The target is a WGR domain-containing protein from Desulfovibrio: MTYDLPDQSTSGKFWIGEARPEGLMLHWGKQGTSGQQRFIPADKCESNNAVLELEARAAKKLRDGYVLNTTKSSL

The starting nanobody, numbered sequentially along its chain, is: QVQLVESGGGLVQAGGSLRLSCTASGRTSSILIIAWFRQAPGKERDRVSAITWRLGLTWYHDSVKGRFTISRDNAKNTVYLQMNSLKPEDTAVYYCAAYLLRAPGSREPLIYWGQGTQVTVSS

Here is the predicted structure of the unmutated complex.
């Protein structure tokens, strides 16, 4: 699943999470760049569940002022 | 698709309370986060509070912390916004919104909006 909440401060940032059975794949960075990626195996996710880990991390991004937009398609 | 229906708005005196409800239907398993936004005339729509669908983690805008409480009733697919100590500056149309998980390649929107409910706080 794709979730992208750019910063409200005029500079564009992207953050994308994709929940898979084996874990959570994250992509993030400055708009217009390749950014960075990280994979969090399911056994390191909240309750061993990538969807729950995505939910927790998305809540933190909302606190940081990200707004929803899709700059990269989900796989 | 997800449908959201707000209710509970109205006219209230400053210092009073209201509870807003947002009931979700349709593909509610795709919901990641429910948020409340508000929009006063001539202003942009601002996020007021949010709650994660499964974990119940909450967020509040600084202007409402300590006065507003967001909660979820899982059995009813309903999210509530308890608004206490209301001020005239809280006057707005309040919208609930759902941030969605979507499958790869889906053309569904990532966010669905309710139709809004008016809250008016008189001095």
């Amino acid at each position: 699943m794709t979730y992208d909440l750019p910063d409200q401060s005029t500079s564009g940032k992207f953050w994308i999470g994709e929940a898979r059975p084996e874990g959570l794949m994250l992509h993030w960075g400055k708009q217009g760049t390749s950014g960075q990626q990280r994979f969090i195996p399911a056994d390191k996710c909240e309750s061993n569940n990538a969807v729950l880990e995505l939910e927790a991390r998305a809540a933190k991004k909302l606190r940081d002022g990200y707004v929803l937009n899709t700059t990269k398609s989900s796989l | 698709q997800v449908q959201l229906v707000e209710s509970g708005g109205g006219l209230v005196q400053a210092g009073g309370s209201l509870r807003l409800s947002c009931t979700a239907s349709g593909r509610t398993s795709s919901i990641l986060i429910i948020a409340w936004f508000r929009q006063a005339p001539g202003k942009e729509r601002d996020r007021v509070s949010a709650i994660t669908w499964r974990l119940g983690l909450t967020w509040y805008h600084d202007s409402v912390k300590g006065r507003f409480t967001i909660s979820r009733d899982n059995a009813k697919n309903t999210v509530y916004l308890q608004m206490n100590s209301l001020k005239p500056e809280d006057t707005a149309v309040y919208y609930c919104a759902a941030y969605l998980l979507r499958a790869p390649g889906s053309r569904e929107p990532l966010i669905y909006w309710g139709q809004g409910t008016q809250v008016t706080v008189s001095s």

All structures and outcomes here are computed predictions, and real binding may differ.

## Design 1: Y99->R + P104->Y

Both substitutions fall in the nanobody's CDR3, where Y99 rests against target L68 and P104 against target S74 and L75. The pair is predicted to destabilize the complex severely, and the starting design remains the incumbent. The model cannot place the variant reliably. A charge beside a leucine or the loss of a loop-shaping proline could be responsible.

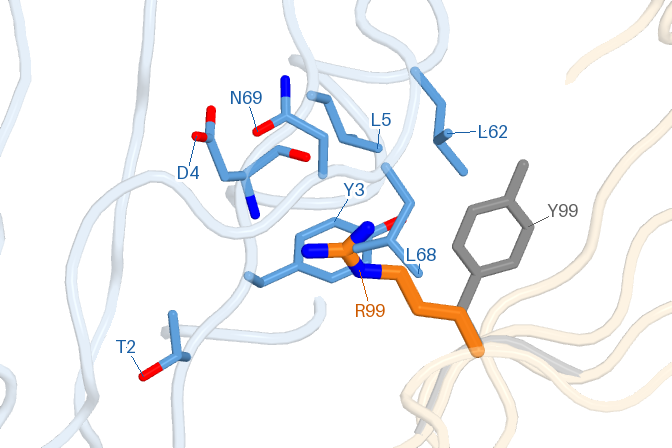
Y99->R overlaid on the earlier pose near target L62, L68 and N69, with the old side chain gray, the new one orange and target residues blue. In every panel, a dashed line is a polar contact in that particular model; the text goes by what most predictions agree on, which may be fewer bonds.

## Design 2: R102->Y

R102, in CDR3, only grazes target M1, T70 and S74. Tyrosine makes a better predicted binder, which becomes the incumbent. The ring lies against E18 on a target strand, and binder L101 gains target V51. A flat ring probably offers a steadier packing surface than flexible arginine.

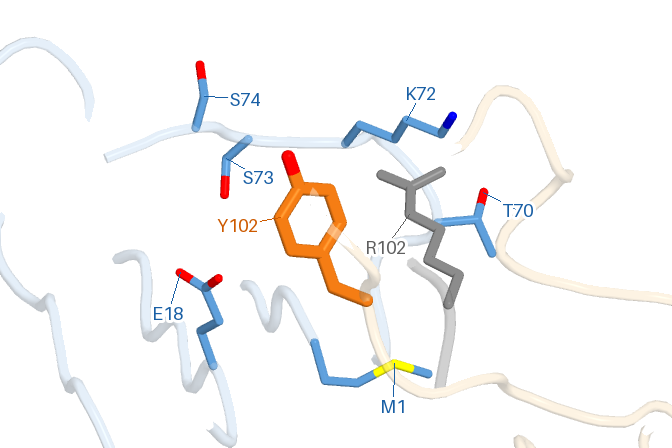
R102->Y with target M1, E18, T70 and S74.

## Design 3: Y102->K + I111->V

In CDR3, Y102 contacts target E18 and I111 contacts target T70. The result is a poorer predicted binder. V111 keeps T70, but K102 trades E18 for a backbone-to-backbone hydrogen bond with target T2, and binder L32 loses target L54. The missing ring is a plausible cause, though either substitution could contribute.

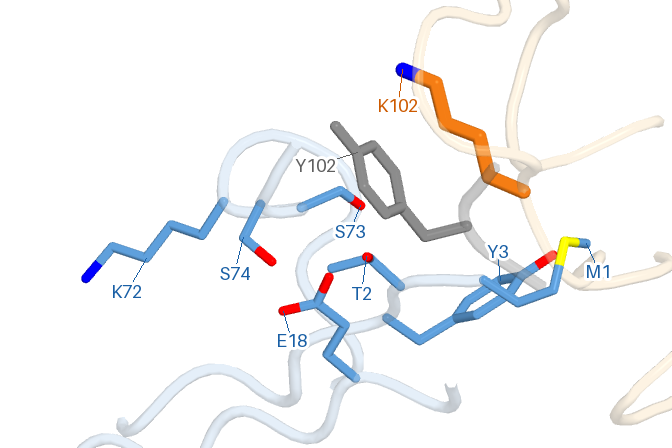
Y102->K with target M1, T2, Y3 and E18.

## Design 4: Y99->F

In the incumbent, Y99 touches target M1 and L68. Removing its hydroxyl is predicted to stabilize the complex, so F99 is carried forward. The ring keeps both partners and adds target T70. The binder's framework joins in, with F37 and W113 meeting T70 and R47 meeting target V67. A wholly nonpolar ring seems to let this target loop settle closer.

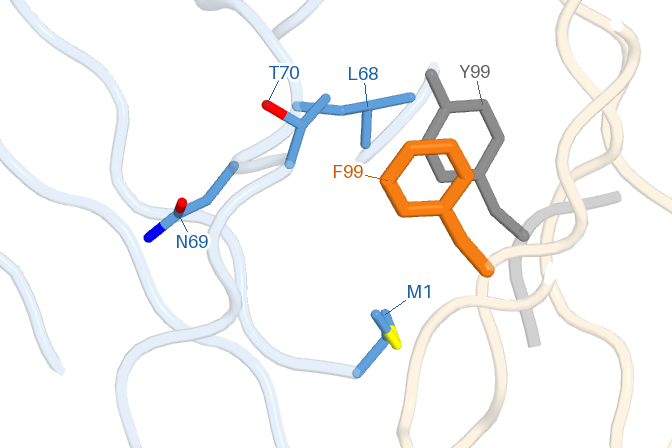
Y99->F with target M1, L68 and T70.

## Design 5: F99->H + L100->K

F99 sits against target M1, L68 and T70, while its CDR3 neighbor L100 just brushes M1. Together these substitutions are predicted to destabilize the complex. H99 loses T70, and K100 finds no lasting partner. Binder I33 swaps L68 for M1, and the framework contacts from F37 and R47 disappear. Added polarity may suit this patch badly, but the two effects cannot be separated.

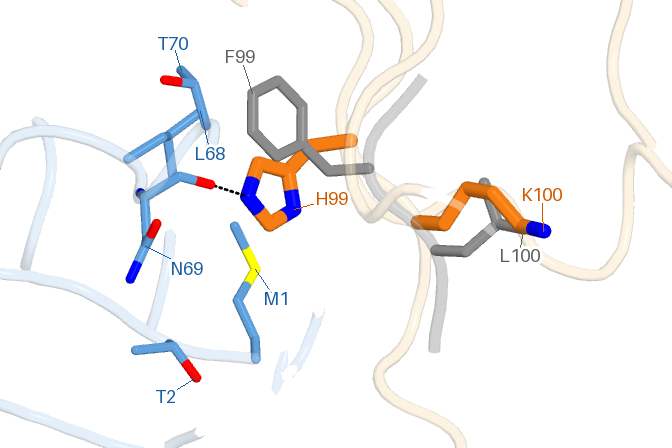
F99->H + L100->K with target M1, L68 and T70.

## Design 6: A103->I

A103, in CDR3, has no persistent contact with the target. With isoleucine, the nanobody is a poorer predicted binder. The new side chain makes no persistent contact either, so the interface contacts leave the result unexplained.

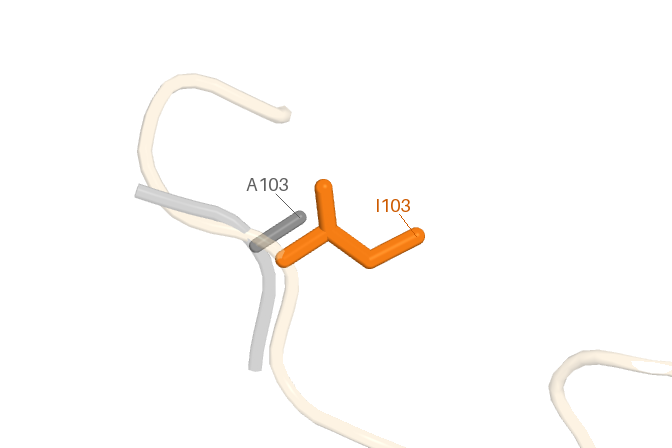
A103->I, with no target residue near enough to draw.

## Design 7: Y102->K

This time lysine alone replaces the CDR3 tyrosine that leans on target E18. The substitution is predicted to destabilize the complex greatly. K102 again forms a backbone hydrogen bond with target T2 and makes no salt bridge to E18. Ring packing appears to matter more here than a complementary charge.

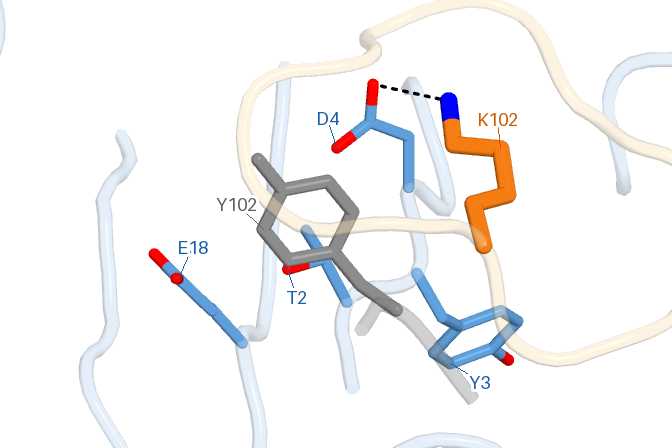
Y102->K with target T2, Y3, D4 and E18.

## Design 8: I33->L

I33, in CDR1, touches target Y3 and L68. Leucine leaves predicted stability essentially unchanged, and the incumbent keeps I33. L33 holds on to L68 and exchanges Y3 for target M1. The site apparently accepts either branching pattern in a hydrophobic side chain of this size.

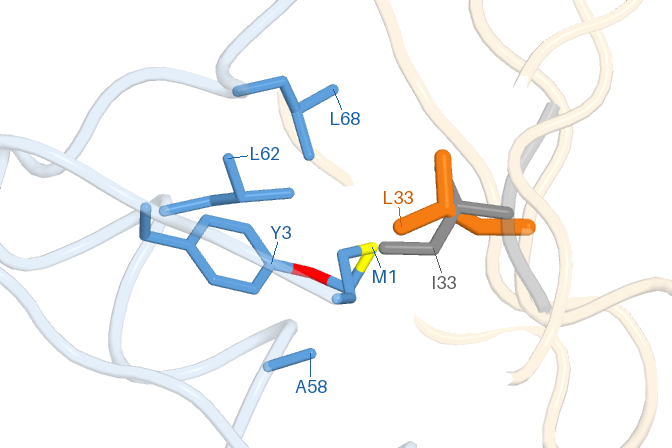
I33->L with target M1, Y3 and L68.

## Design 9: L32->I + L100->Y

CDR1's L32 nestles among target M1, Y3, L54 and E55, whereas CDR3's L100 has only a glancing contact with M1. This design is a much poorer predicted binder. I32 loses Y3 and E55, Y100 still only skims M1, and binder L101 lets go of target V51. Leucine's shape may fit position 32 better, although the tyrosine could also be at fault.

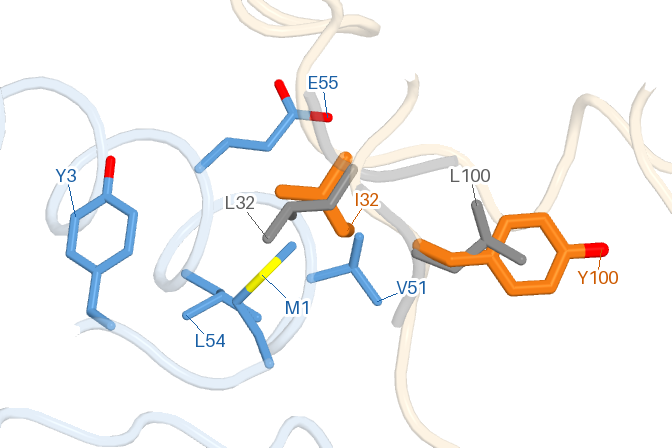
L32->I + L100->Y with target M1, Y3, V51, L54 and E55.

## Design 10: L57->T

L57, in CDR2, covers A56 and A59 on the target helix. Threonine is predicted to destabilize the complex substantially. It reaches only A59, and the hydrogen bond from binder T52 to target E55 is lost. Alanines leave a low, nonpolar stretch on a helix, which a longer hydrophobic side chain probably covers better.

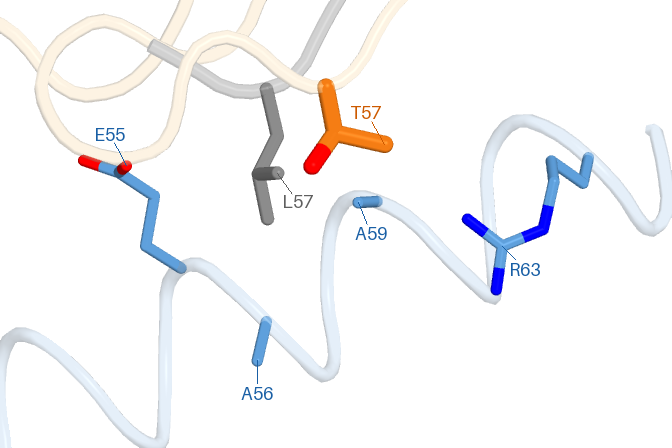
L57->T with target E55, A56 and A59.

## Design 11: L110->P

In the incumbent, CDR3's L110 makes no consistent target contact. Proline here yields a far poorer predicted binder, with no dependable binding pose. Because proline restricts the backbone and lacks an amide hydrogen, a second one directly after binder P109 may distort the loop.

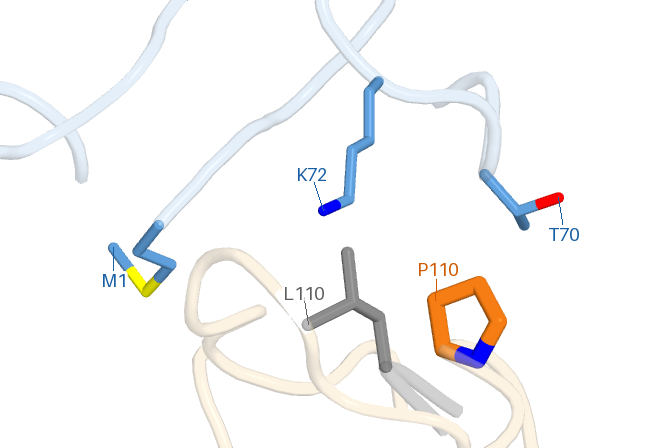
L110->P with target M1, T70 and K72.

## Design 12: L32->N + L110->F

CDR1's L32 contacts target M1, Y3, L54 and E55, while CDR3's L110 has no regular partner. A large destabilization is predicted, and the model finds no convincing arrangement for the complex. Polar asparagine in a largely hydrophobic site is a reasonable suspect, but neither substitution is tested alone.

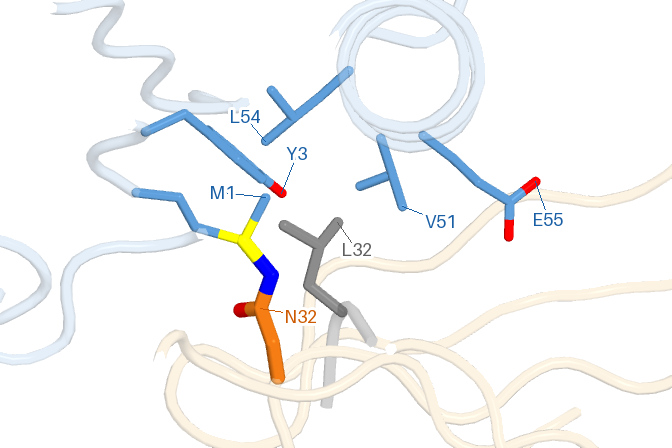
L32->N with target M1, Y3, L54 and E55.

## Design 13: S106->A + I111->V

Within CDR3, S106 has no stable target contact and I111 rests on target T70. The pair is predicted to stabilize the complex, and both substitutions enter the incumbent. A106 still has no stable partner, and V111 only lightly touches target N69, T70, K72 and S73. These contacts do not explain the gain, and neither substitution can claim it alone.

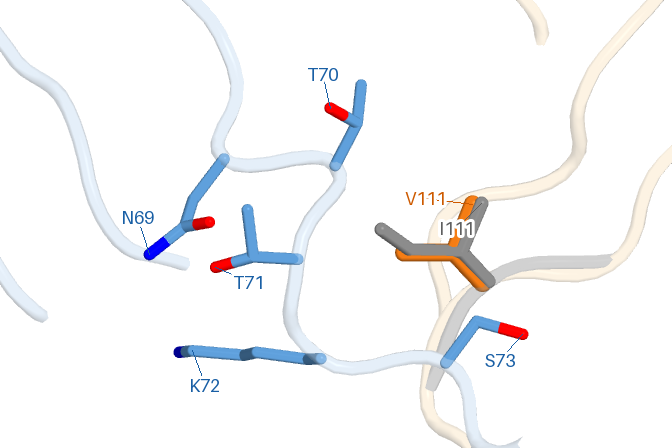
I111->V with target N69, T70, K72 and S73.

## Design 14: I33->F

CDR1's I33 now lies against target L68. Phenylalanine makes the nanobody a far poorer predicted binder. The pose shifts, and F33 meets target L62 instead. Binder F37 and F99 lose target T70, and binder R47 loses target V67. Since leucine is tolerated here, the ring is probably too bulky and pries the binder off the target loop.

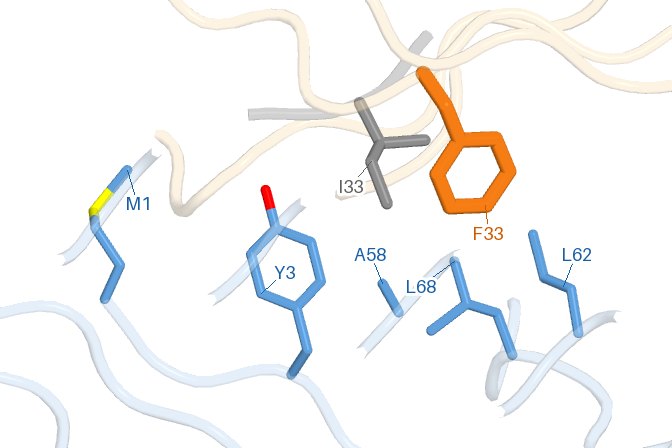
I33->F with target Y3, L62 and L68.

## Design 15: Y102->W

Tryptophan replaces the CDR3 tyrosine beside target E18. The complex is predicted to be about as stable as before, and Y102 stays. W102 makes the same E18 contact. Taken with the arginine and lysine results, this suggests that an aromatic face matters more than which ring supplies it.

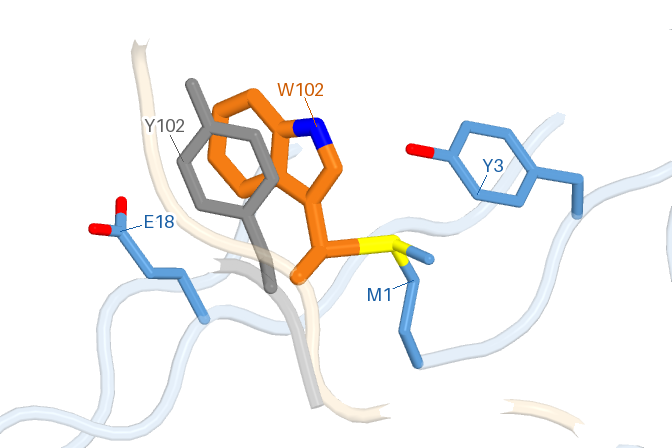
Y102->W with target M1, Y3 and E18.

## Design 16: F99->I

CDR3's F99 currently spans target L68 and T70. The isoleucine variant is a poorer predicted binder. I99 touches target M1 and L68 but misses T70. Binder F37 also loses T70 and L57 loses target A56, although binder L110 gains target S73 and V111 gains T70. Hydrophobicity alone seems insufficient without the breadth of a phenyl ring.

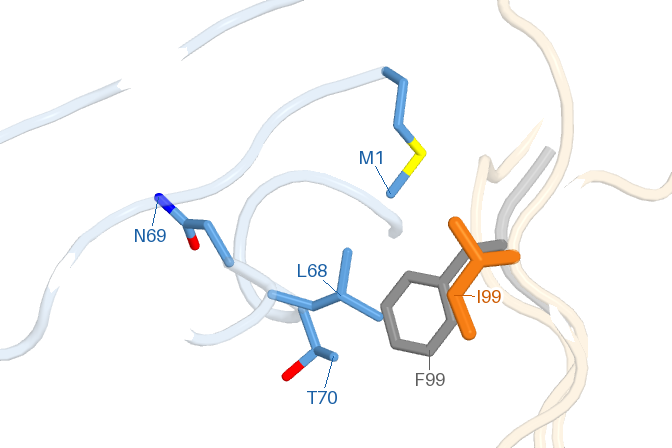
F99->I with target M1, L68 and T70.

## Design 17: L55->I + P109->F

L55, in CDR2, fits against target L52, E55 and A56, and its backbone hydrogen-bonds to E55. P109, in CDR3, lightly brushes target K72, S73 and S74. The combination is predicted to destabilize the complex sharply, leaving no trustworthy pose. Branching next to the backbone could disturb CDR2, or removing proline could loosen CDR3.

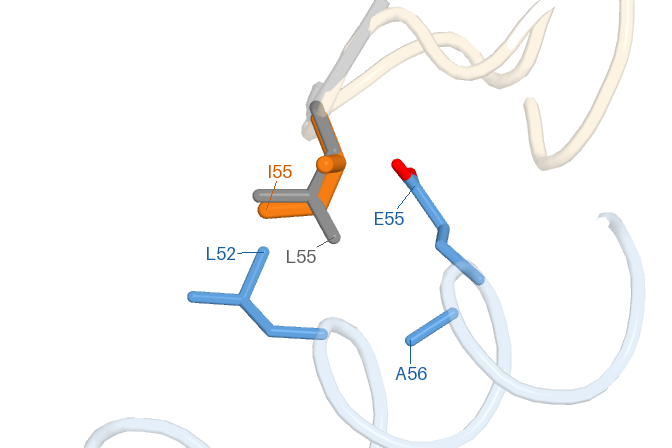
L55->I overlaid on the earlier pose beside target L52, E55 and A56.

## Design 18: L110->N

CDR3's L110 still lacks a lasting target contact. Asparagine has no appreciable effect on predicted stability, so the incumbent stands. N110 also finds no regular partner. Tolerance of a polar side chain supports the idea that proline's problem here is backbone geometry.

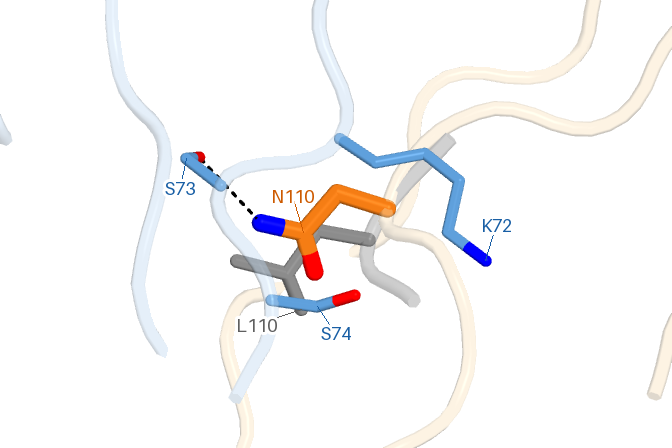
L110->N with target K72, S73 and S74.

## What the target wants

The best design carries Y99->F + R102->Y + S106->A + I111->V and is a far better predicted binder than the start.

Its sequence is: QVQLVESGGGLVQAGGSLRLSCTASGRTSSILIIAWFRQAPGKERDRVSAITWRLGLTWYHDSVKGRFTISRDNAKNTVYLQMNSLKPEDTAVYYCAAFLLYAPGAREPLVYWGQGTQVTVSS

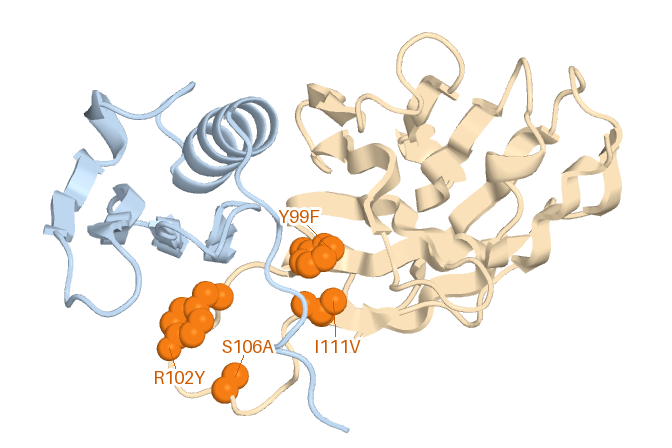
The final complex, with the target pale blue, the binder pale orange and the side chains that differ from the start as orange spheres.

Along the target helix, the predictions favor keeping CDR2 intact. Binder T52 and the backbones of R54 and L55 hydrogen-bond to target E55, and R54 adds a salt bridge. Binder L57 covers target A56 and A59, while T58 and W59 hydrogen-bond to target R63 and L62, respectively. Of these, only position 57 is tested alone, and it prefers leucine to threonine.

At the target loop around L68 and T70, the predictions favor phenylalanine at binder position 99 and isoleucine or leucine at 33, supported by framework F37, R47 and W113. Binder position 102 wants an aromatic ring against target E18. Leucine is the safest choice at binder 32, beside target M1, L54 and E55, though it is only ever changed in pairs. A106 and V111 are likewise supported only as a pair.

The predictions argue against lysine at binder 102, phenylalanine at 33, isoleucine at 99 or 103, and proline at 110. Even CDR3 positions with no lasting target contact deserve care, perhaps because they shape the loop that presents the rings.